Designing a helical minibinder against a DUF4166 protein

How does a small helical protein grip a surface that offers plenty of hydrocarbon and few polar groups? That is the problem posed by this site on a DUF4166 domain-containing protein from Xanthomonadales. Leucines and aromatic rings dominate it, with arginines among them. Burying nonpolar surface is generally favorable, but it has little direction of its own, so the shapes of the side chains must do much to specify the pose. Every structure and every effect on binding described here is computed, and none is measured.

The target sequence, which may be one domain of the protein, is: MSADTLYRQILGNEFAALDDPLRRFHSLRGHHRLRGRCTVHGAESLFGRIVCALLRLPRAVSEAPFAFELEASPAREIWTRRFSSRTMRSRLDATADGQLRERLGLATLAFSLAADAGKLSMRLQSIRVLGLPWPRRWFPEVWALERGDGGRFCFDVGARMPGFGALVAYSGYLELDAPGQPA

The starting binder, 93 residues long, is: SNEEKLAELFFKLVALLLQHIDVLAKLEEGDDENREEKEAEARKLAGQIFEAAAETRAQIPKANVSEKTKSYIEFFASFGVFIATAGLKKLAQ

A model of the two together, with the target as the first chain:
Amino acid sequence: MSADTLYRQILGNEFAALDDPLRRFHSLRGHHRLRGRCTVHGAESLFGRIVCALLRLPRAVSEAPFAFELEASPAREIWTRRFSSRTMRSRLDATADGQLRERLGLATLAFSLAADAGKLSMRLQSIRVLGLPWPRRWFPEVWALERGDGGRFCFDVGARMPGFGALVAYSGYLELDAPGQPA
Amino acid sequence: SNEEKLAELFFKLVALLLQHIDVLAKLEEGDDENREEKEAEARKLAGQIFEAAAETRAQIPKANVSEKTKSYIEFFASFGVFIATAGLKKLAQ
């Protein structure tokens, strides 16, 4: 079994091109607790509310405290994002063709990963909900970007659909050098 | 009125959909103390969604609303059927 982390395996040679905070974060093994801040932009449409329910996303909040727990092995990672209002849990692994697969709420997402100018971009390749393929005519436009900023792991993620506006959007950071809280 | 009836049916569909998603999410999270009861509830909600979607679709042409509104409501009916179908398939394994 490879000693590389999940993201190192998927990115291969591109991993070294990531900003230092991204390399540090995606090299973590075992159990870690990190803290930061996150802004969640609430869904403004009825369908956006349904998407938030499907993905178990938190309610709108402006730059609130954000706790993060990681359980990382070469085969999989479990991300637990703790907001004041809700806990959001993701299970991550790799597909056979080298994409990042994320299980979140009732959805399974697959992303291709790329490094560009030190940033990690994630492009949505497939969506399954409760095991069924999401209809192509309903595919959202997705942005998903990670970047380093000093000692911070920064993220900016969202989705929109024509006729429904933004379905979900959140951005923020985790401090890599800040003292954590006990488990 | 036809428009009031459409609105009533539409909001019923949305409410059922949100309830159904909540039950399915709890089942997926894996704590099984009430699993059999939740599975029965999920099946019941799926049936109610199929019925509400059909009723909503039947009411759309009777209402004097914009084409954009008709398309919007039609989308929710189609989405409701998709979710209810996926949920039943998941429960049957």
């Amino acid at each position: 079994m490879s000693a590389d982390t999940l993201y190192r395996q998927i990115l291969g040679n591109e991993f070294a091109a990531l900003d230092d905070p991204l390399r540090r974060f995606h090299s973590l093994r075992g159990h870690h607790r990190l803290r930061g801040r996150c802004t969640v932009h609430g869904a403004e449409s009825l369908f956006g509310r349904i998407v938030c329910a499907l993905l178990r996303l938190p309610r709108a909040v402006s730059e609130a405290p954000f706790a993060f727990e990681l359980e990382a092995s070469p085969a999989r990672e479990i991300w637990t994002r703790r907001f004041s209002s809700r806990t959001m849990r993701s299970r991550l692994d790799a597909t056979a063709d080298g994409q990042l697969r994320e299980r979140l709420g009732l959805a399974t997402l697959a992303f291709s990963l790329a490094a560009d100018a030190g940033k990690l971009s994630m492009r949505l390749q497939s969506i399954r909900v409760l095991g069924l393929p999401w209809p192509r005519r309903w595919f959202p436009e997705v942005w998903a970007l990670e970047r380093g900023d000093g000692g911070r792991f920064c993220f900016d993620v969202g989705a929109r659909m024509p006729g429904f506006g933004a379905l979900v959007a959140y951005s923020g950071y985790l401090e890599l050098d800040a003292p954590g809280q006990p488990a | 009125s036809n428009e009031e009836k459409l609105a009533e049916l539409f909001f019923k569909l949305v409410a059922l959909l949100l309830q159904h998603i909540d039950v399915l999410a709890k089942l997926e999270e894996g704590d099984d103390e009430n699993r059999e009861e939740k599975e029965a509830e999920a099946r019941k909600l799926a049936g109610q969604i199929f019925e509400a979607a059909a009723e909503t679709r039947a009411q759309i042409p009777k209402a004097n609303v914009s084409e954009k509104t008709k398309s919007y409501i039609e989308f929710f009916a189609s989405f409701g059927v998709f979710i209810a179908t996926a949920g039943l398939k998941k429960l049957a394994q």

The binder meets the target with helices 1 and 3. At the outset, helix 1 runs from target L46 and I50 to L106 and L130, and forms salt bridges with target R56 and R103. Helix 3 presents a row of aromatic side chains to target F47, W134, W138, F164 and their neighbors. Each design is compared with the parent sequence, meaning the best one so far, and all mutations are in the binder.

1. F10→W and E29→D, both in helix 1, together give a predicted loss. W10 rests against target L46 as F10 does, and D29 keeps the salt bridge that E29 makes with target R56. A larger ring and a shorter acid thus keep the same partners, so the contacts do not explain the loss, and neither mutation can be singled out.

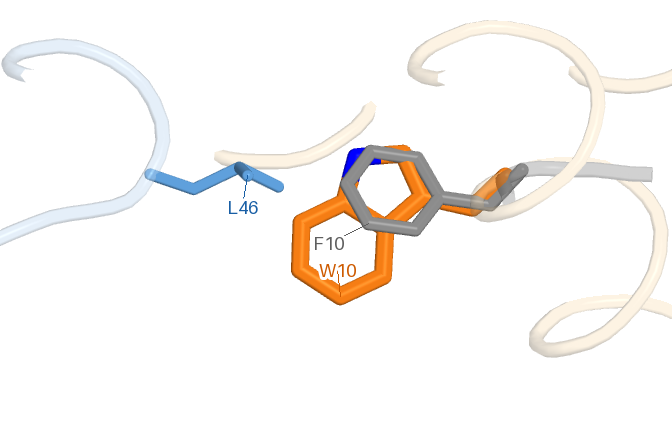
F10→W beside target L46, with the old side chain in gray, the new one in orange and the target in blue. Only one of the repeated predictions is pictured each time, with dashes for its possible hydrogen bonds; the text follows the consensus of the predictions, so the two can differ.

2. With L24→G in helix 1 and F75→M in helix 3, the binder is predicted to bind much more weakly. In the parent, L24 contacts target L106 and L130, while F75 sits among target F47, W138, M161 and F164. The variant has no reliably modelled pose. Removing a side chain from one helix and a ring from the other probably weakens both patches, though their shares cannot be separated.

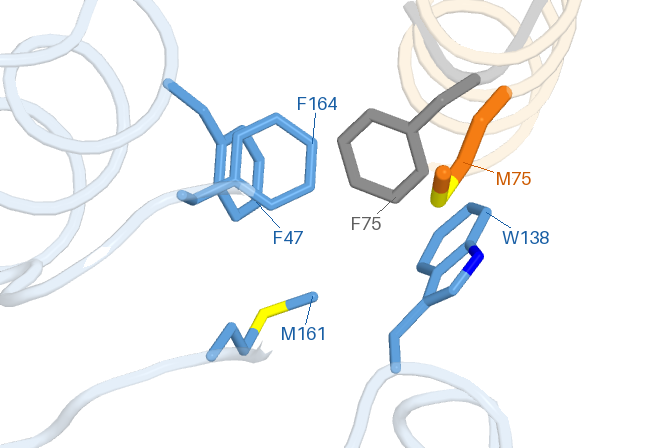
F75→M laid onto the parent's pose, with target F47, W138, M161 and F164.

3. L24→N on its own is a predicted loss. The leucine's contacts with target L106 and L130 give way to an uncertain pose. Asparagine is close to leucine in size, but its amide is a poor partner for hydrocarbon and is less favorable in a helix. Either property could contribute.

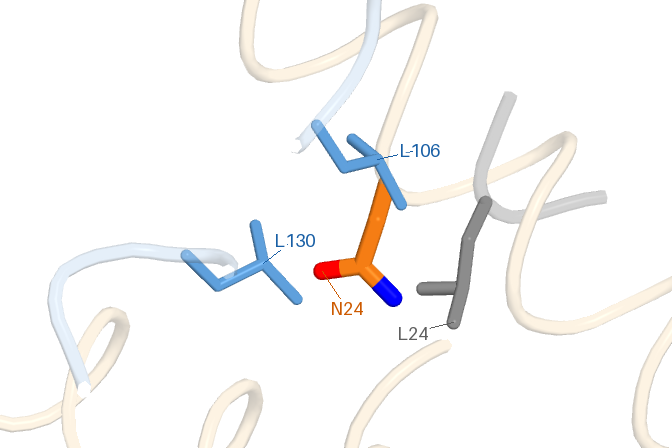
L24→N with target L106 and L130.

4. L18→A, in helix 1, brings a large predicted gain. L18 lies against target I50, whereas the alanine only grazes target L54. The surrounding contacts shift: binder F10 leaves target L46 for F47 and I50, and binder V14 also reaches I50. Meanwhile, binder I21 loses target A53, and binder L24 loses target L130. The likely reading is that the leucine props helix 1 away from a better seat, so a residue can make a hydrophobic contact and still be in the way. This design becomes the parent sequence.

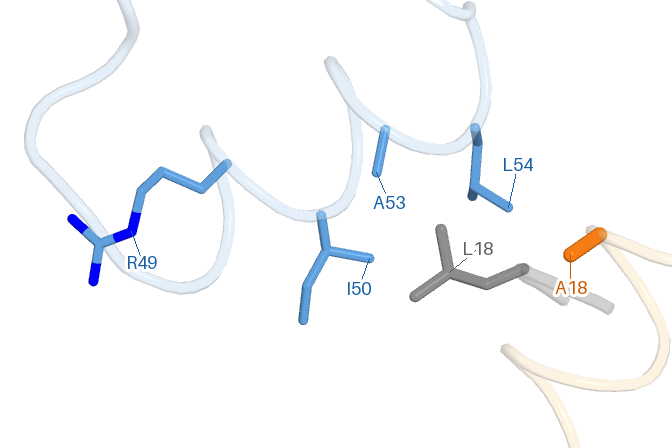
L18→A with target R49, I50, A53 and L54.

5. The design carrying E28→P is predicted to bind far more weakly. In the current parent, this helix 1 glutamate lies along target L106 and L130, presumably using the nonpolar stem of its side chain. With proline, the binder cannot be placed with confidence. Proline lacks that reach and has no backbone NH for helical hydrogen bonding, so it may disturb the helix as well as the contact.

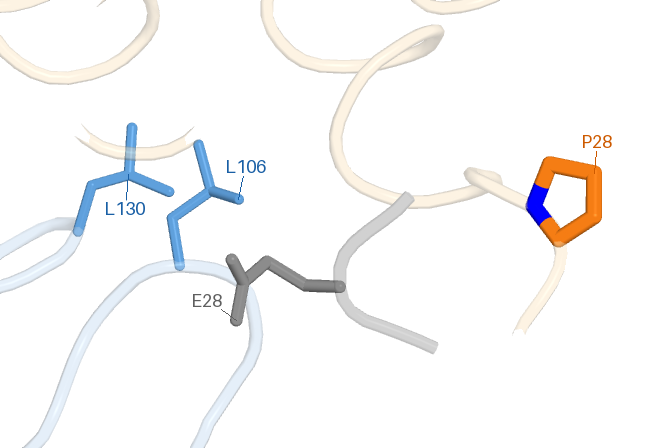
E28→P superimposed on the parent's pose, with target L106 and L130.

6. Y72→L, in helix 3, leaves predicted binding essentially unchanged. The tyrosine touches target F47, G163 and F164 and hydrogen-bonds to the backbone of G163. Leucine gives up G163 but keeps both phenylalanines, which suggests that neither the ring nor its hydrogen bond is essential. The parent keeps Y72.

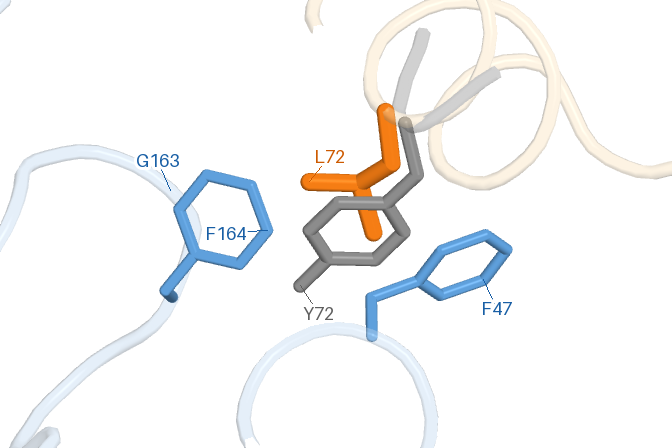
Y72→L with target F47, G163 and F164.

7. A large predicted loss follows F82→P in helix 3. The phenylalanine nestles against target V129, W138 and the loop running from L132 to P135, and the variant has no dependable pose. Aromatic faces pair well with the proline and tryptophan rings of such a loop. The mutation removes that face and probably strains the helix too, and this design cannot tell the two costs apart.

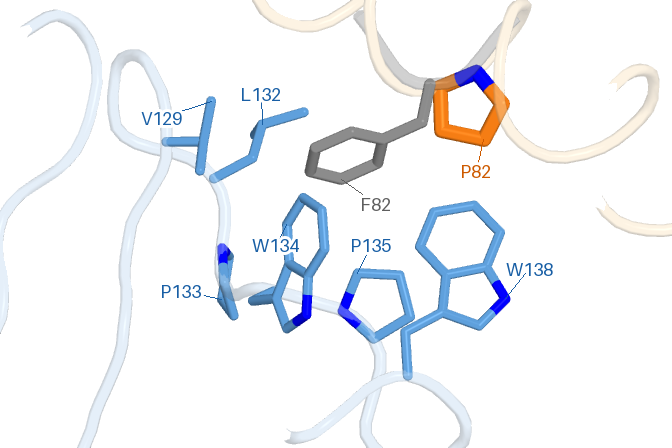
F82→P placed on the parent's pose, with target V129, L132, P133, W134, P135 and W138.

8. Combining I21→G and L24→F in helix 1 gives a binder predicted to bind much more weakly. In the parent, I21 spans target L54 and L106, and L24 also touches L106. The new pose is uncertain. Glycine may leave a gap and loosen the helix, and phenylalanine may fit poorly, but either mutation could be responsible.

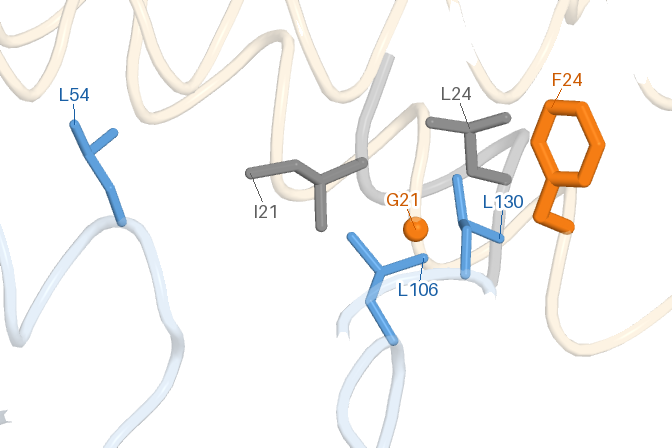
I21→G and L24→F with target L54, L106 and L130.

9. Y72→V produces a predicted loss. Like leucine at this position, valine keeps target F47 and F164 and gives up G163, so the missing hydrogen bond is unlikely to be the whole cause. Here binder F79 also loses contact with target W138. Valine is shorter than leucine and branches at the β carbon, next to the backbone, which may alter how helix 3 sits.

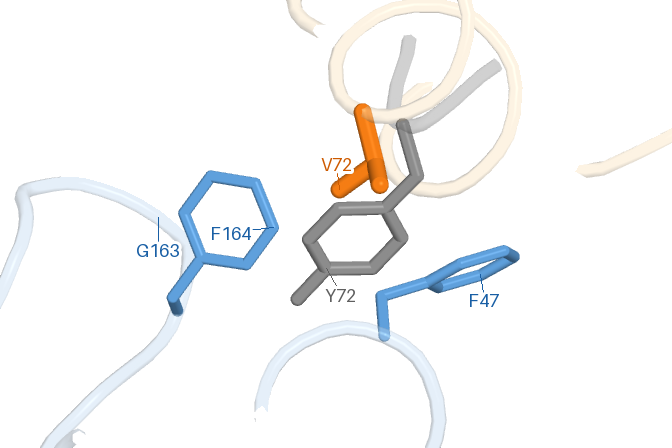
Y72→V with target F47, G163 and F164.

10. L24→I is predicted to weaken binding greatly. The parent's leucine meets target L106, but its isomer yields no trustworthy pose. Since the two are equal in size and similarly hydrophobic, shape is the probable cause: β branching moves bulk toward the backbone and restricts the side chain's orientations in a helix.

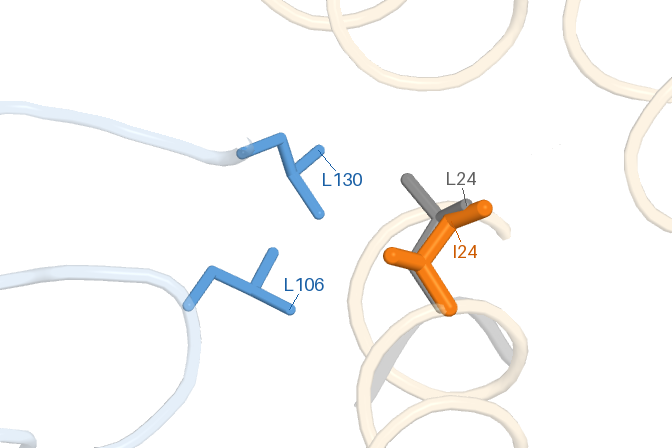
L24→I overlaid on the parent's pose, with target L106 and L130.

11. With F76→L in helix 3, the design is predicted to bind more weakly. The ring reaches target F47, I50, V51, L54 and F164, while leucine only brushes L54. Binder Y72 also loses target G163, and binder K89 loses target L132. The smaller side chain appears unable to fill this broad hydrophobic hollow.

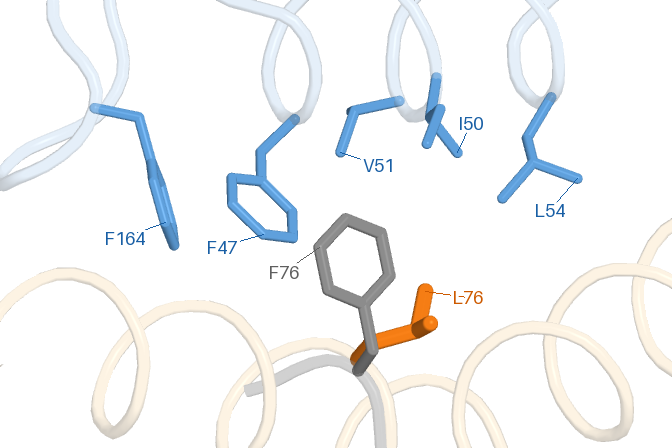
F76→L with target F47, I50, V51, L54 and F164.

12. F79→W, one turn further along helix 3, causes a large predicted loss. F79 lies against target W134 and W138, and the tryptophan variant has no well-defined pose. Its larger ring system may not fit beside the target's own tryptophans, although without a reliable structure a clash remains conjecture.

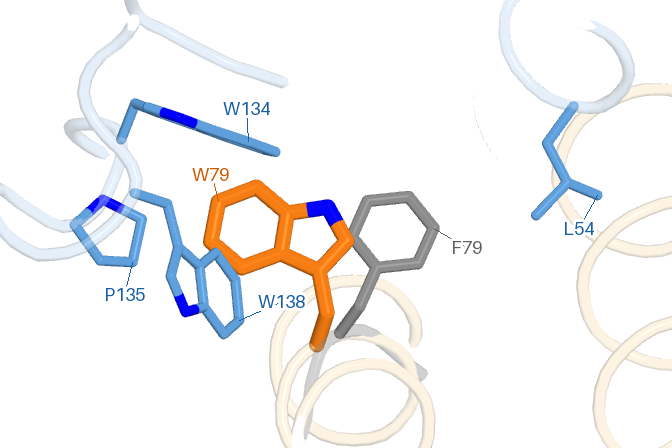
F79→W laid onto the parent's pose, with target L54, W134, P135 and W138.

13. A18→G in helix 1 and Y72→K in helix 3 together yield a predicted gain. Glycine, like alanine, just skims target L54. Lysine loses the tyrosine's contact and hydrogen bond with target G163 but stays against F47 and F164. Glycine may let helix 1 approach more closely, and lysine's long stem may supply the reach that valine lacks. The contacts show no clear source for the gain, and neither mutation is tested alone. Both pass into the parent sequence.

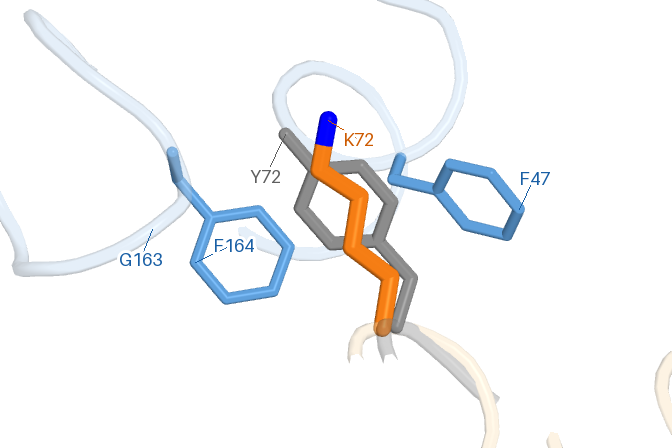
Y72→K with target F47, G163 and F164.

14. The A25→M design is predicted to bind more tightly. This helix 1 alanine scarcely reaches target L106, whereas methionine settles against it. The backbone of binder G18 also gains a hydrogen bond to target R56, and binder F82 picks up target P133, a contact absent in its immediate parent. A long, flexible, nonpolar side chain seems to fill spare room here. M25 joins the parent sequence.

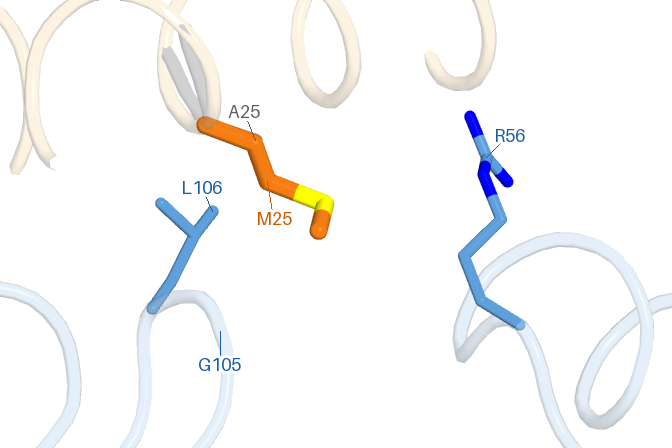
A25→M with target R56, G105 and L106.

15. F75→M, now made alone, is a predicted loss. The phenylalanine touches target W138, M161 and F164, but methionine retains only F164. Binder E28 also loses target L106, and binder F82 loses target P133. A flexible chain apparently covers less of this patch than a flat ring does. The mutation may therefore contribute to the predicted loss in design 2, though the parents differ.

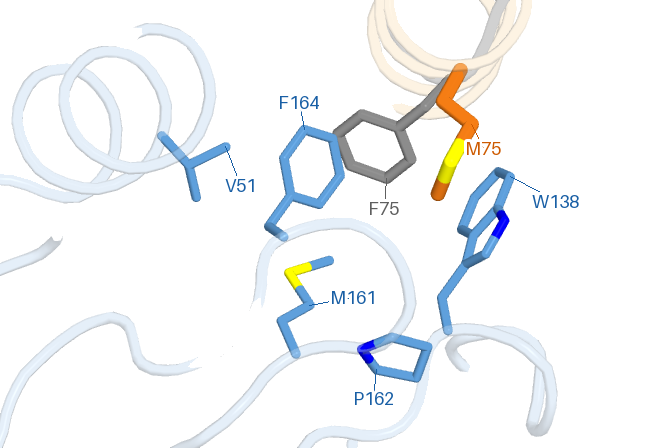
F75→M with target V51, W138, M161, P162 and F164.

16. L24→H makes no appreciable difference to predicted binding. Histidine keeps the contacts with target L106 and L130 that leucine makes in this parent, although binder G18 loses its hydrogen bond to target R56 and binder E28 loses target L106. A partly polar ring is thus tolerated where asparagine and isoleucine fare poorly in earlier parents. This suggests that fit, perhaps helped by the intervening mutations, matters more than hydrophobicity alone. The parent keeps L24.

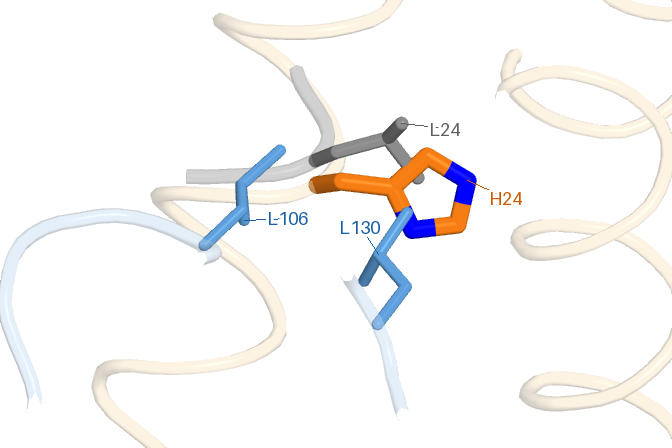
L24→H with target L106 and L130.

The best sequence overall is design 14, which differs from the start by L18→G, A25→M and Y72→K. It is predicted to bind much more tightly than the starting binder, and its interface is modelled with confidence.

Its sequence is: SNEEKLAELFFKLVALLGQHIDVLMKLEEGDDENREEKEAEARKLAGQIFEAAAETRAQIPKANVSEKTKSKIEFFASFGVFIATAGLKKLAQ

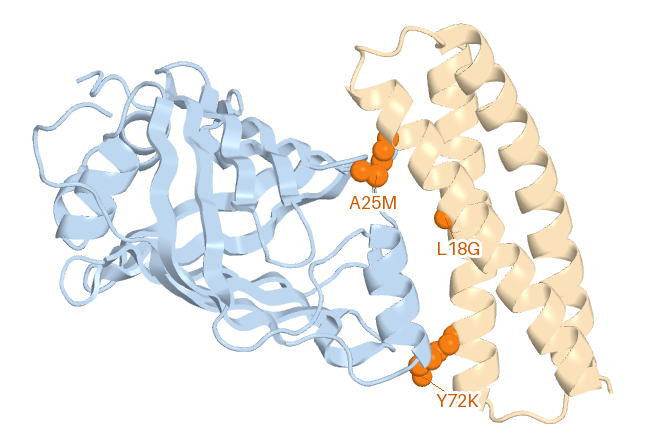
The final complex, with the target in pale blue, the binder in pale orange and the side chains that differ from the start as orange spheres.

What, then, does this target want? On helix 3, the predictions favor a row of phenylalanines: binder F75 against target W138, M161 and F164, F76 in the hollow around F47 and L54, F79 against W134 and W138, and F82 on the loop around P133. Binder position 72 is more permissive, accepting tyrosine, leucine or, alongside G18, lysine against target F47 and F164.

On helix 1, the predictions favor a very small residue at position 18, with binder F10 and V14 seated on target I50. They also favor covering target L106 with binder I21, L24, M25 and E28, with histidine tolerated at 24. In the final model, target R56 is met by the backbone of binder G18 and a salt bridge from binder D22. The predictions argue against leucine's bulk at 18, proline at 28 or 82, isoleucine or asparagine at 24, valine at 72, methionine at 75, leucine at 76 and tryptophan at 79. On this largely nonpolar surface, they favor matching each side chain to the space available.